Designing a minibinder against an IDEAL domain-containing protein

The target, an IDEAL domain-containing protein from Evansella: MSTFFMVSVPERFLLECLYYGNSKENAVRSFQEMRQGDLLEVMDQGKYIIGIGWYVMITINSKETVYISIQQLEKAIQEKKIYTLIELELEYCCLKYQIDQALDCKNKELFMKAAKEYKKFLSLKEKSSRAFSVT

The starting design, a minibinder of 81 residues: MPFKSLKKELRQLIKSLRNATPEDWEDIKKEITRVIQLFTKALPRDRPTNKDGSPVRELARLFRELLIEFLIFAISKKEER

The predicted pose of the binder on its target:
């Protein structure tokens, strides 16, 4: 069972990826730069690295399979840097409603703020639909 | 299926995950799959009807909490140390 995420933030960020090794002494790690629209497939397979902790297997953009720490994955989810398809749909629905509310109340500030976020999540939703339909 | 039922399902599953043991893994996978299927069926048909979108915002919050709890369990807790 695997879980698909899409990178949602416009800022690029680094993931420290484990490529090879099983201990602190022999682990081969390097940074990968994540960009908005990148696809992460998170597997239900883990690897314990002695002296460090749990890592999870991921596939980036259907090409490279690596490991990242559970802490990095949890942080990315908590900071809303990555979204599942369901979460993109939920955000899209919330923003549609906020735009309608702002129009009803004639609140220009709320409308402009909500419209900006709406355009971002609509773009991501379209990218995610294409990405998940390939799989 | 209405959003009220989905919220109840999410809260129940989050509680189950927090108390789960490795023996529960196969049942938890089935429950997660079922809840995801309920979301997939509900989202195209339901729209928020209240002014602030409160039911949808709460669903989004609960689903994100569920994802975190599920991933922690799937990766560390189901694997006996």
């Amino acid at each position: 069972m695997s879980t698909f995420f899409m990178v949602s933030v416009p800022e690029r960020f680094l993931l420290e990826c484990l490529y090879y090794g099983n201990s602190k002494e022999n682990a081969v790690r390097s940074f990968q730069e994540m960009r908005q629209g990148d696809l992460l497939e998170v597997m239900d397979q883990g690897k314990y690295i002695i002296g460090i902790g749990w890592y999870v297997m991921i596939t980036i953009n259907s090409k490279e399979t690596v490991y990242i720490s559970i802490q990095q994955l949890e942080k990315a989810i908590q900071e809303k840097k990555i979204y599942t398809l369901i979460e993109l749909e939920l955000e899209y629905c919330c923003l549609k409603y906020q735009i309608d509310q702002a129009l009803d109340c004639k609140n220009k500030e709320l409308f402009m703020k909500a419209a900006k976020e709406y355009k971002k999540f609509l773009s991501l939703k379209e990218k995610s639909s294409r990405a998940f339909s390939v799989t | 299926m209405p959003f009220k039922s989905l919220k109840k399902e999410l809260r129940q599953l989050i509680k189950s995950l927090r108390n789960a043991t490795p023996e529960d893994w196969e049942d938890i996978k089935k429950e997660i799959t079922r809840v995801i299927q309920l979301f997939t069926k509900a989202l195209p048909r339901d729209r928020p009807t209240n002014k602030d979108g409160s039911p949808v915002r709460e669903l989004a919050r609960l689903f994100r909490e569920l994802l975190i709890e599920f991933l922690i369990f799937a990766i560390s807790k189901k694997e006996e140390r």

The site combines helices, strands and loops. On the target, I86, L90 and C94 offer a nonpolar helical surface near the acidic E87, E89 and E91. Another nonpolar patch includes F5, W54, V56, I70 and L73, with M1 and D44 in nearby loops. The binder meets this site with its second and third helices and the loop between them.

Every structure and binding effect here is a computer model's plausible estimate, and none has been measured. Each variant mutates the current lead, initially the starting design, and is compared with it.

Does R57K weaken binding? Prediction: yes, it does. The binder's R57, in its third helix, rests against the target's C94. Lysine keeps the positive charge but lacks arginine's broad, flat tip, which may suit this surface better. The variant has no reliable modelled position on the target, so that explanation is tentative.

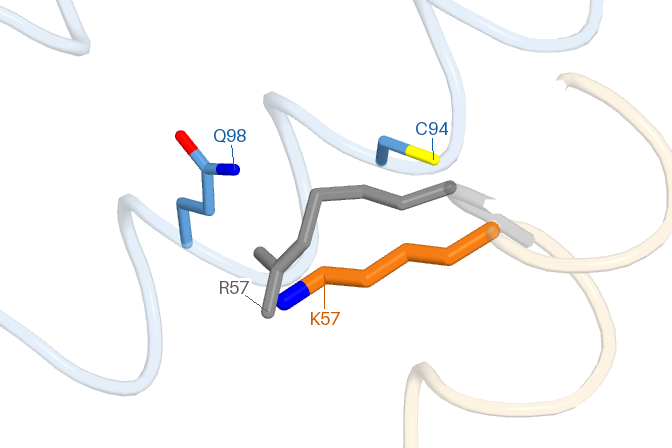
R57K near the target's C94 and Q98, with the old side chain in gray, the new one in orange and target residues in blue. Throughout, dashed lines are the polar contacts of just the one model drawn; the description keeps to bonds found in a majority of the models.

Does E79V make this binder stickier to the target? Prediction: no, less sticky. Near the end of the third helix, the binder's E79 lies against the target's W54. Valine is more hydrophobic but shorter and less suited to a helix, so it may reach the ring poorly. Its contacts are unknown because the complex is too uncertain.

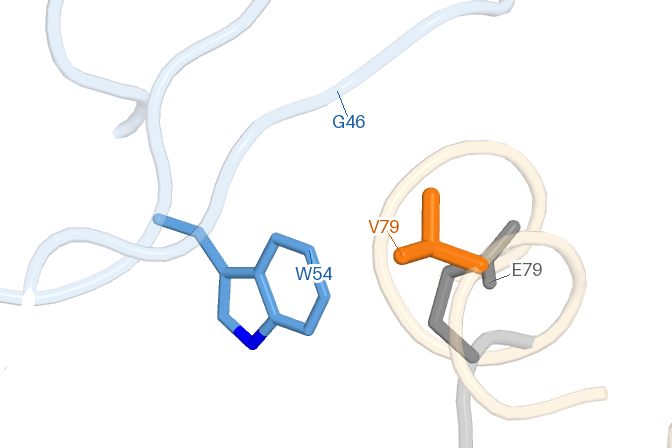
E79V beside the target's G46 and W54.

With G53I and A60S together, is binding increased, decreased or unchanged? Prediction: decreased. The binder's loop residue G53 only grazes the target's Y97, while A60, in the third helix, sits against the target's L90. One mutation stiffens and enlarges a loop position, and the other puts a hydroxyl beside a nonpolar residue. No dependable arrangement emerges, and this pair cannot show which is responsible.

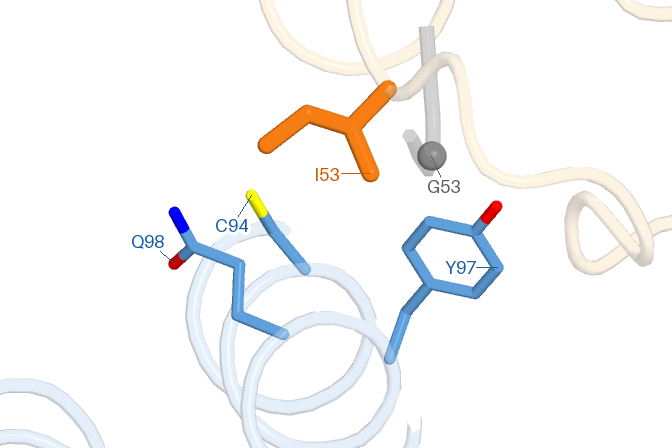
G53I near the target's C94, Y97 and Q98.

Could you say whether I75V is likely to hurt the interaction? Prediction: no, it should help a great deal. The binder's I75, in the third helix, nestles among the target's W54, V56 and I70. Valine keeps these neighbours and adds the target's G46, while the binder's R64 comes to lie against the target's K80. Removing one carbon probably lets the helix sit more snugly while staying nonpolar. I75V is carried forward in the current lead.

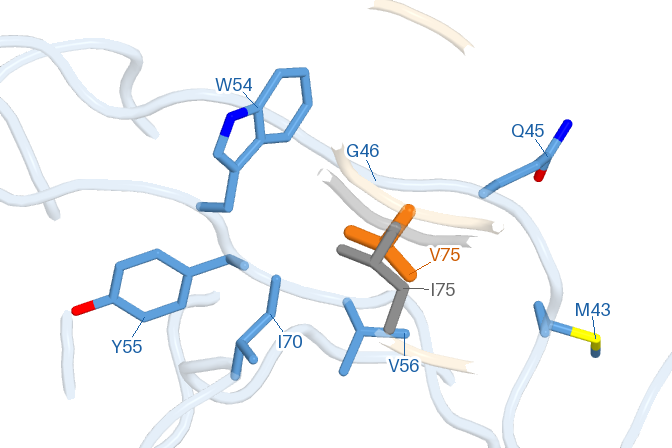
I75V among the target's M43, Q45, G46, W54, Y55, V56 and I70.

Is the variant with I32T and I36L going to bind worse? Prediction: no, much better. In the binder's second helix, I32 presses on the target's M1 and I36 on its I86. Afterwards, T32 only brushes M1, and L36 brushes M1 and I86. Elsewhere, the binder's R64 leaves the target's K80 and forms a salt bridge with its E91, the binder's L67 settles against the target's E87, and the binder's V75 loses the target's W54.

Looser contact along the second helix may let the third seat itself better, though neither mutation can be credited alone. Both join I75V in the current lead.

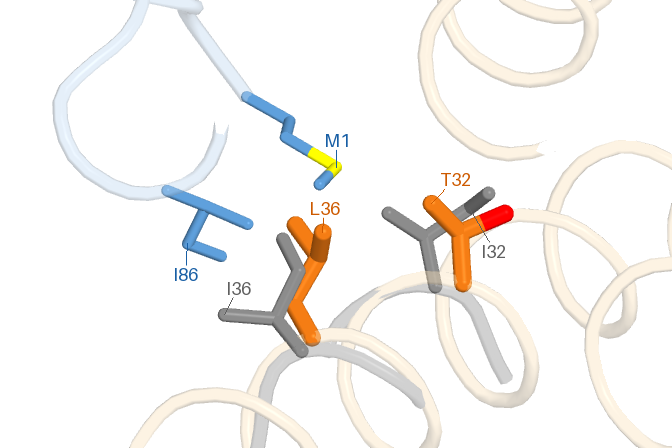
I32T and I36L with the target's M1 and I86.

What effect do P48V and N50K have on affinity? Prediction: affinity decreases. In the current lead, neither of these binder loop residues holds a consistent contact. V48 now meets the target's C93, and K50 lies against its Y97 and forms a salt bridge with its D104. These gains do not explain the result. Losing proline's rigidity or asparagine's turn-forming tendency might cost more than the contacts return.

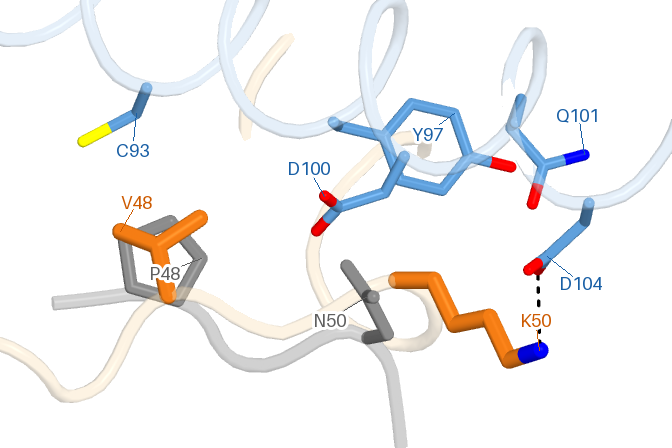
P48V and N50K near the target's C93, Y97, D100, Q101 and D104.

Does K29E weaken binding? Prediction: yes, severely. The binder's K29, in the second helix, lies against the target's M1. Glutamate keeps that contact but brings a negative charge close to the target's D44, and the binder's L67 loses the target's E87. A plausible reading is that lysine's long, positive side chain suits this corner, with repulsion adding to the cost of removing it.

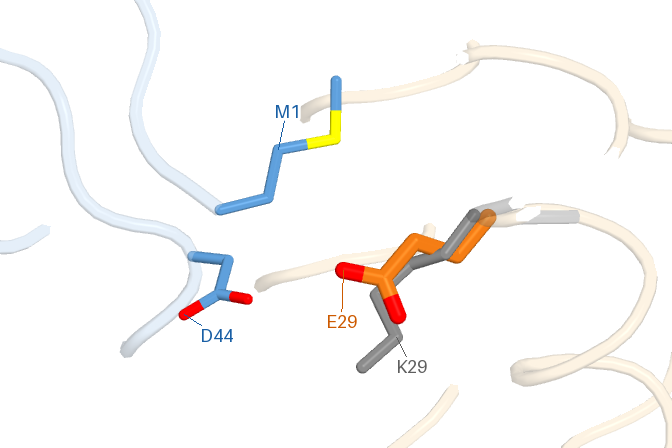
K29E beside the target's M1 and D44.

Does R64V make the binder stickier? Prediction: no, far less sticky. From the third helix, the binder's R64 rests on the target's I77 and E87 and pairs with its E91, despite the nearby positive K80. Valine has neither the reach nor the charge to do the same, which probably matters on this partly acidic surface. The variant cannot be placed on the target with confidence.

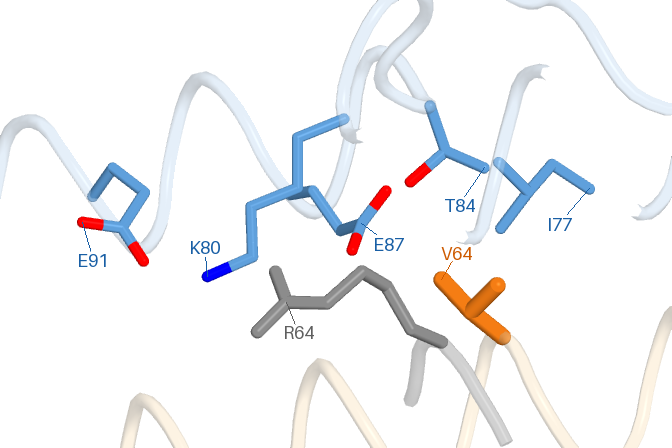
R64V with the target's I77, K80, T84, E87 and E91.

Do P44Q and P48V together increase binding, decrease it or leave it unchanged? Prediction: they decrease it. The binder's position 44, in the second helix, and position 48, in the loop, make no lasting target contact before or after. Yet the binder's L67 loses the target's E87. Removing two prolines may loosen the backbone that positions the helices. Both variants containing P48V fare worse, but neither tests it alone.

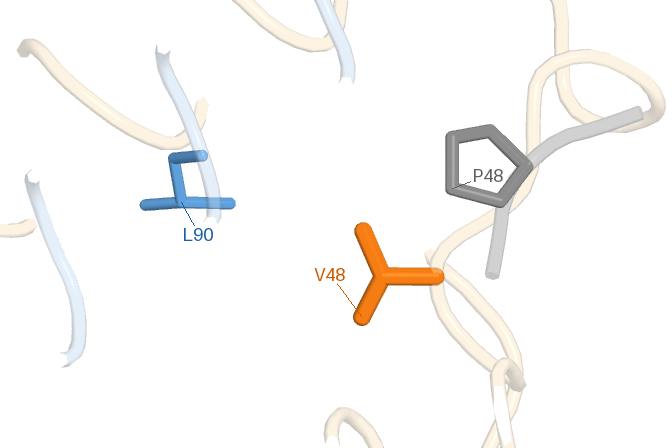
P48V near the target's L90, with the old binder laid onto the new pose.

Is A60S by itself likely to hurt the interaction? Prediction: no, it probably stays about the same. Serine at binder position 60 touches the target's L90 just as alanine does, so either small side chain seems to fit. The binder's R64 loses its contact with the target's E87 and its salt bridge to E91, suggesting that this bridge alone does not account for arginine's value.

The result also points toward G53I as the trouble in the earlier pair, although that pair was made on the starting design. A60S is not carried forward.

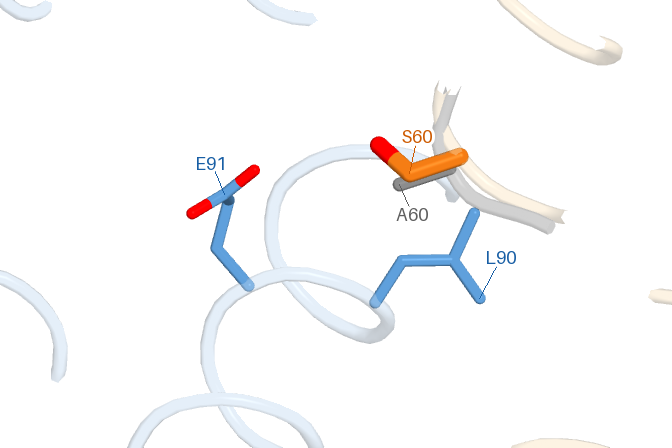
A60S beside the target's L90 and E91.

Will the variant with N50K and I68F bind worse? Prediction: yes, much worse. The binder's loop residue N50 has no regular partner, but I68, in the third helix, fits against the target's E74, I77 and Q78. A rigid aromatic ring may be too bulky there. With no trustworthy complex and two mutations at once, crowding remains a guess.

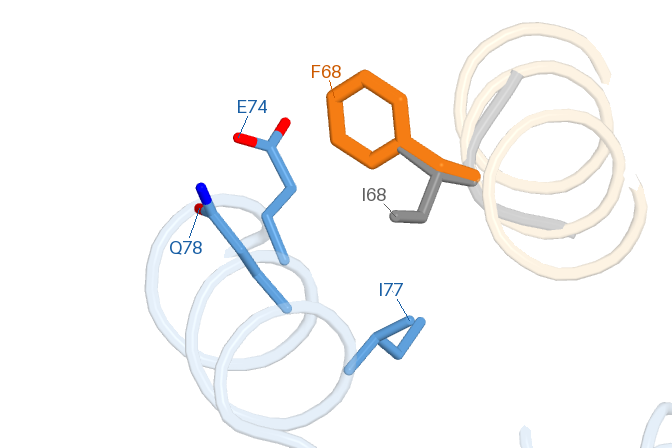
I68F against the target's E74, I77 and Q78.

How does K29A affect affinity? Prediction: affinity falls sharply. Alanine removes both the charge at binder position 29 and most of the chain that touches the target's M1, and the model finds no convincing placement. Since a neutral residue also fares badly, repulsion from the target's D44 cannot be the whole story of K29E. Lysine itself appears to contribute.

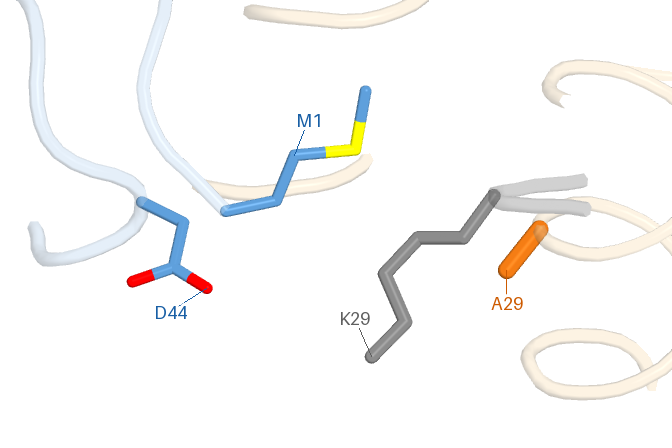
K29A near the target's M1 and D44.

Do L59I and S76K weaken binding? Prediction: yes, they do. Both lie in the binder's third helix. Position 59 touches the target's L90 before and after, position 76 likewise keeps the target's W54, and the binder's R57 gains contact with the target's C94. The contacts offer no clear explanation. Isoleucine's lower helix preference or lysine's extra bulk could be involved.

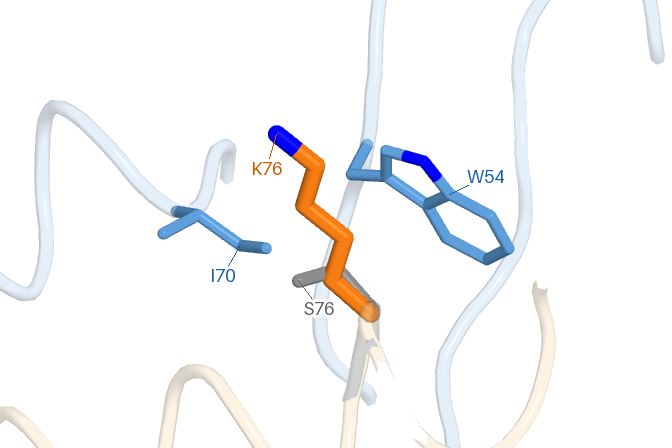
S76K beside the target's W54 and I70.

Do R64M and I72V make the binder stickier? Prediction: no, much less sticky. In the third helix, the binder's R64 spans the target's I77, E87 and E91, while its I72 hardly reaches the target's I70. Methionine is long but uncharged, and the new complex is too uncertain to read. Alongside R64V, this suggests that position 64 needs charge as well as length, although I72V may share the blame.

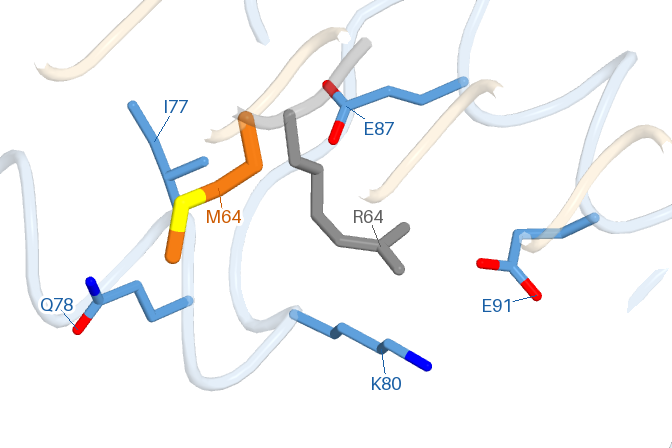
R64M among the target's I77, Q78, K80, E87 and E91, with the variant laid onto the earlier design's pose.

With G53F, is binding increased, decreased or unchanged? Prediction: greatly decreased. The binder's G53 just skims the target's Y97, whereas phenylalanine lies against it. That added contact does not explain the loss. Glycine allows backbone angles that other residues resist, so the loop may depend on it, which would also fit the variant containing G53I.

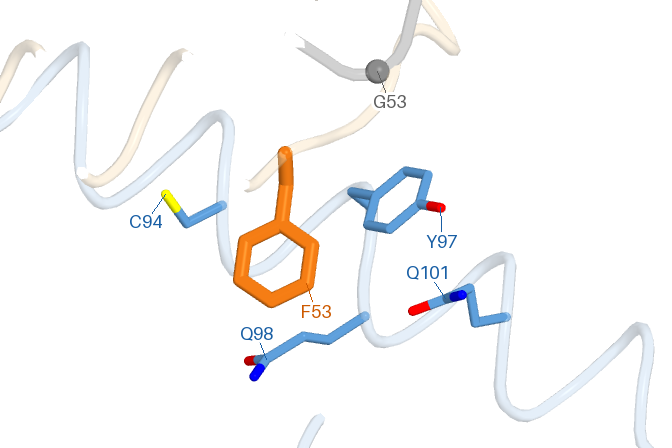
G53F near the target's C94, Y97, Q98 and Q101, with the old binder laid onto the new pose.

Could you say whether L38I and K77V are likely to hurt the interaction? Prediction: yes, badly. Neither the binder's L38, in the second helix, nor its K77, in the third, stays in touch with the target, and the variant has no credible bound arrangement. Both replacements branch close to the backbone, which helices tend to disfavor, so the damage may lie within the binder's fold.

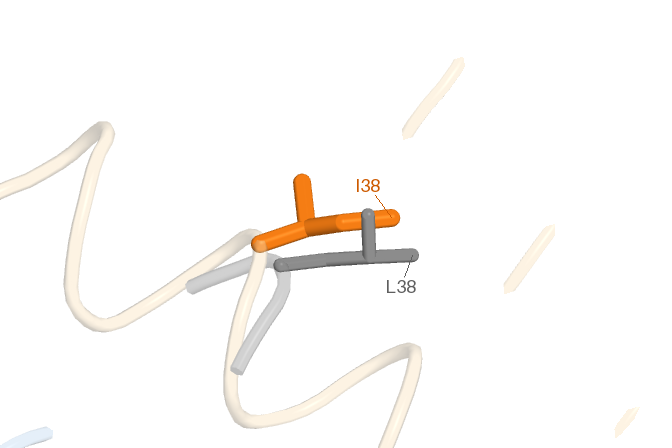
L38I, with no target residue close enough to be drawn.

Is the variant with K78L and E79R going to bind worse? Prediction: yes, far worse. At the end of the third helix, the binder's K78 donates a hydrogen bond to the backbone of the target's D44. Leucine cannot, and instead meets the target's G46 and W54. Binder position 79 keeps W54 as arginine.

The binder's W25 also loses the target's D44, and its R64 moves from the target's E87 and K80 to hydrogen-bond with the backbone of I77. The binder's L36 and L71 gain contact with the target's I86 and I70, respectively. Losing the hold on D44 may outweigh these gains, though the charge reversal at binder position 79 could also matter.

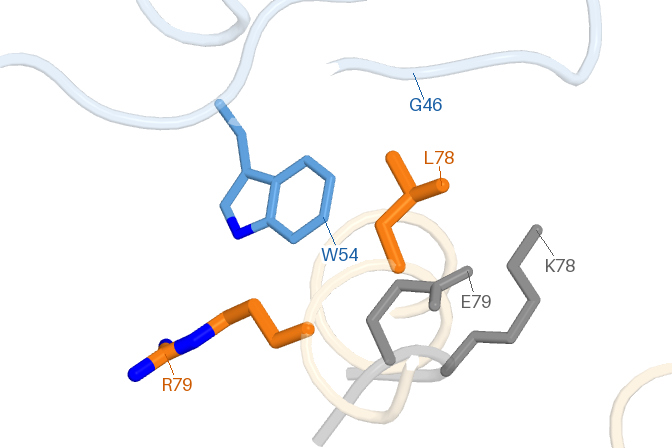
K78L and E79R beside the target's G46 and W54, with the old binder laid onto the new pose.

The best design overall carries I32T, I36L and I75V. It is predicted to bind far better than the starting design, and its interface is modelled with confidence.

Its sequence: MPFKSLKKELRQLIKSLRNATPEDWEDIKKETTRVLQLFTKALPRDRPTNKDGSPVRELARLFRELLIEFLIFAVSKKEER

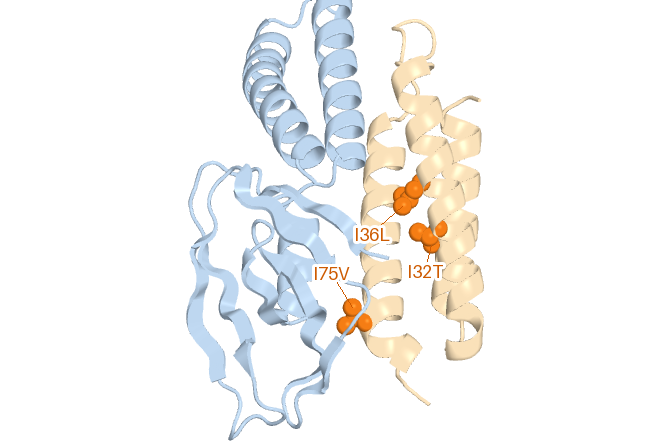
The final complex, with the target in pale blue, the binder in pale orange and the side chains that differ from the start as orange spheres.

The predictions favor a binder whose third helix carries most of the interface. Its nonpolar V56, L59, A60 and F63, helped by F39 and L43 from the second helix, cover the target's I86, L90 and C94. Its L67, I68 and L71 continue across the target's F5, L73 and I77, though many of these binder positions are untested. Position 75 does best with compact valine against the target's V56 and I70, position 60 accepts alanine or serine, and the lightly touching T32 and L36 are favored as a pair.

The predictions also favor long, positive binder side chains: R64 near the target's E87 and E91, K29 by its M1 and D44, and, less certainly, K78 at the D44 backbone. The binder's R57 and E79 seem worth keeping too. They argue against an acidic or very short residue at binder position 29 and bulk at G53. Evidence from paired mutations also cautions against an aromatic ring at 68, removing the prolines at 44 and 48, and disturbing the helices away from the interface. Extra contacts alone do not make a design better in these predictions.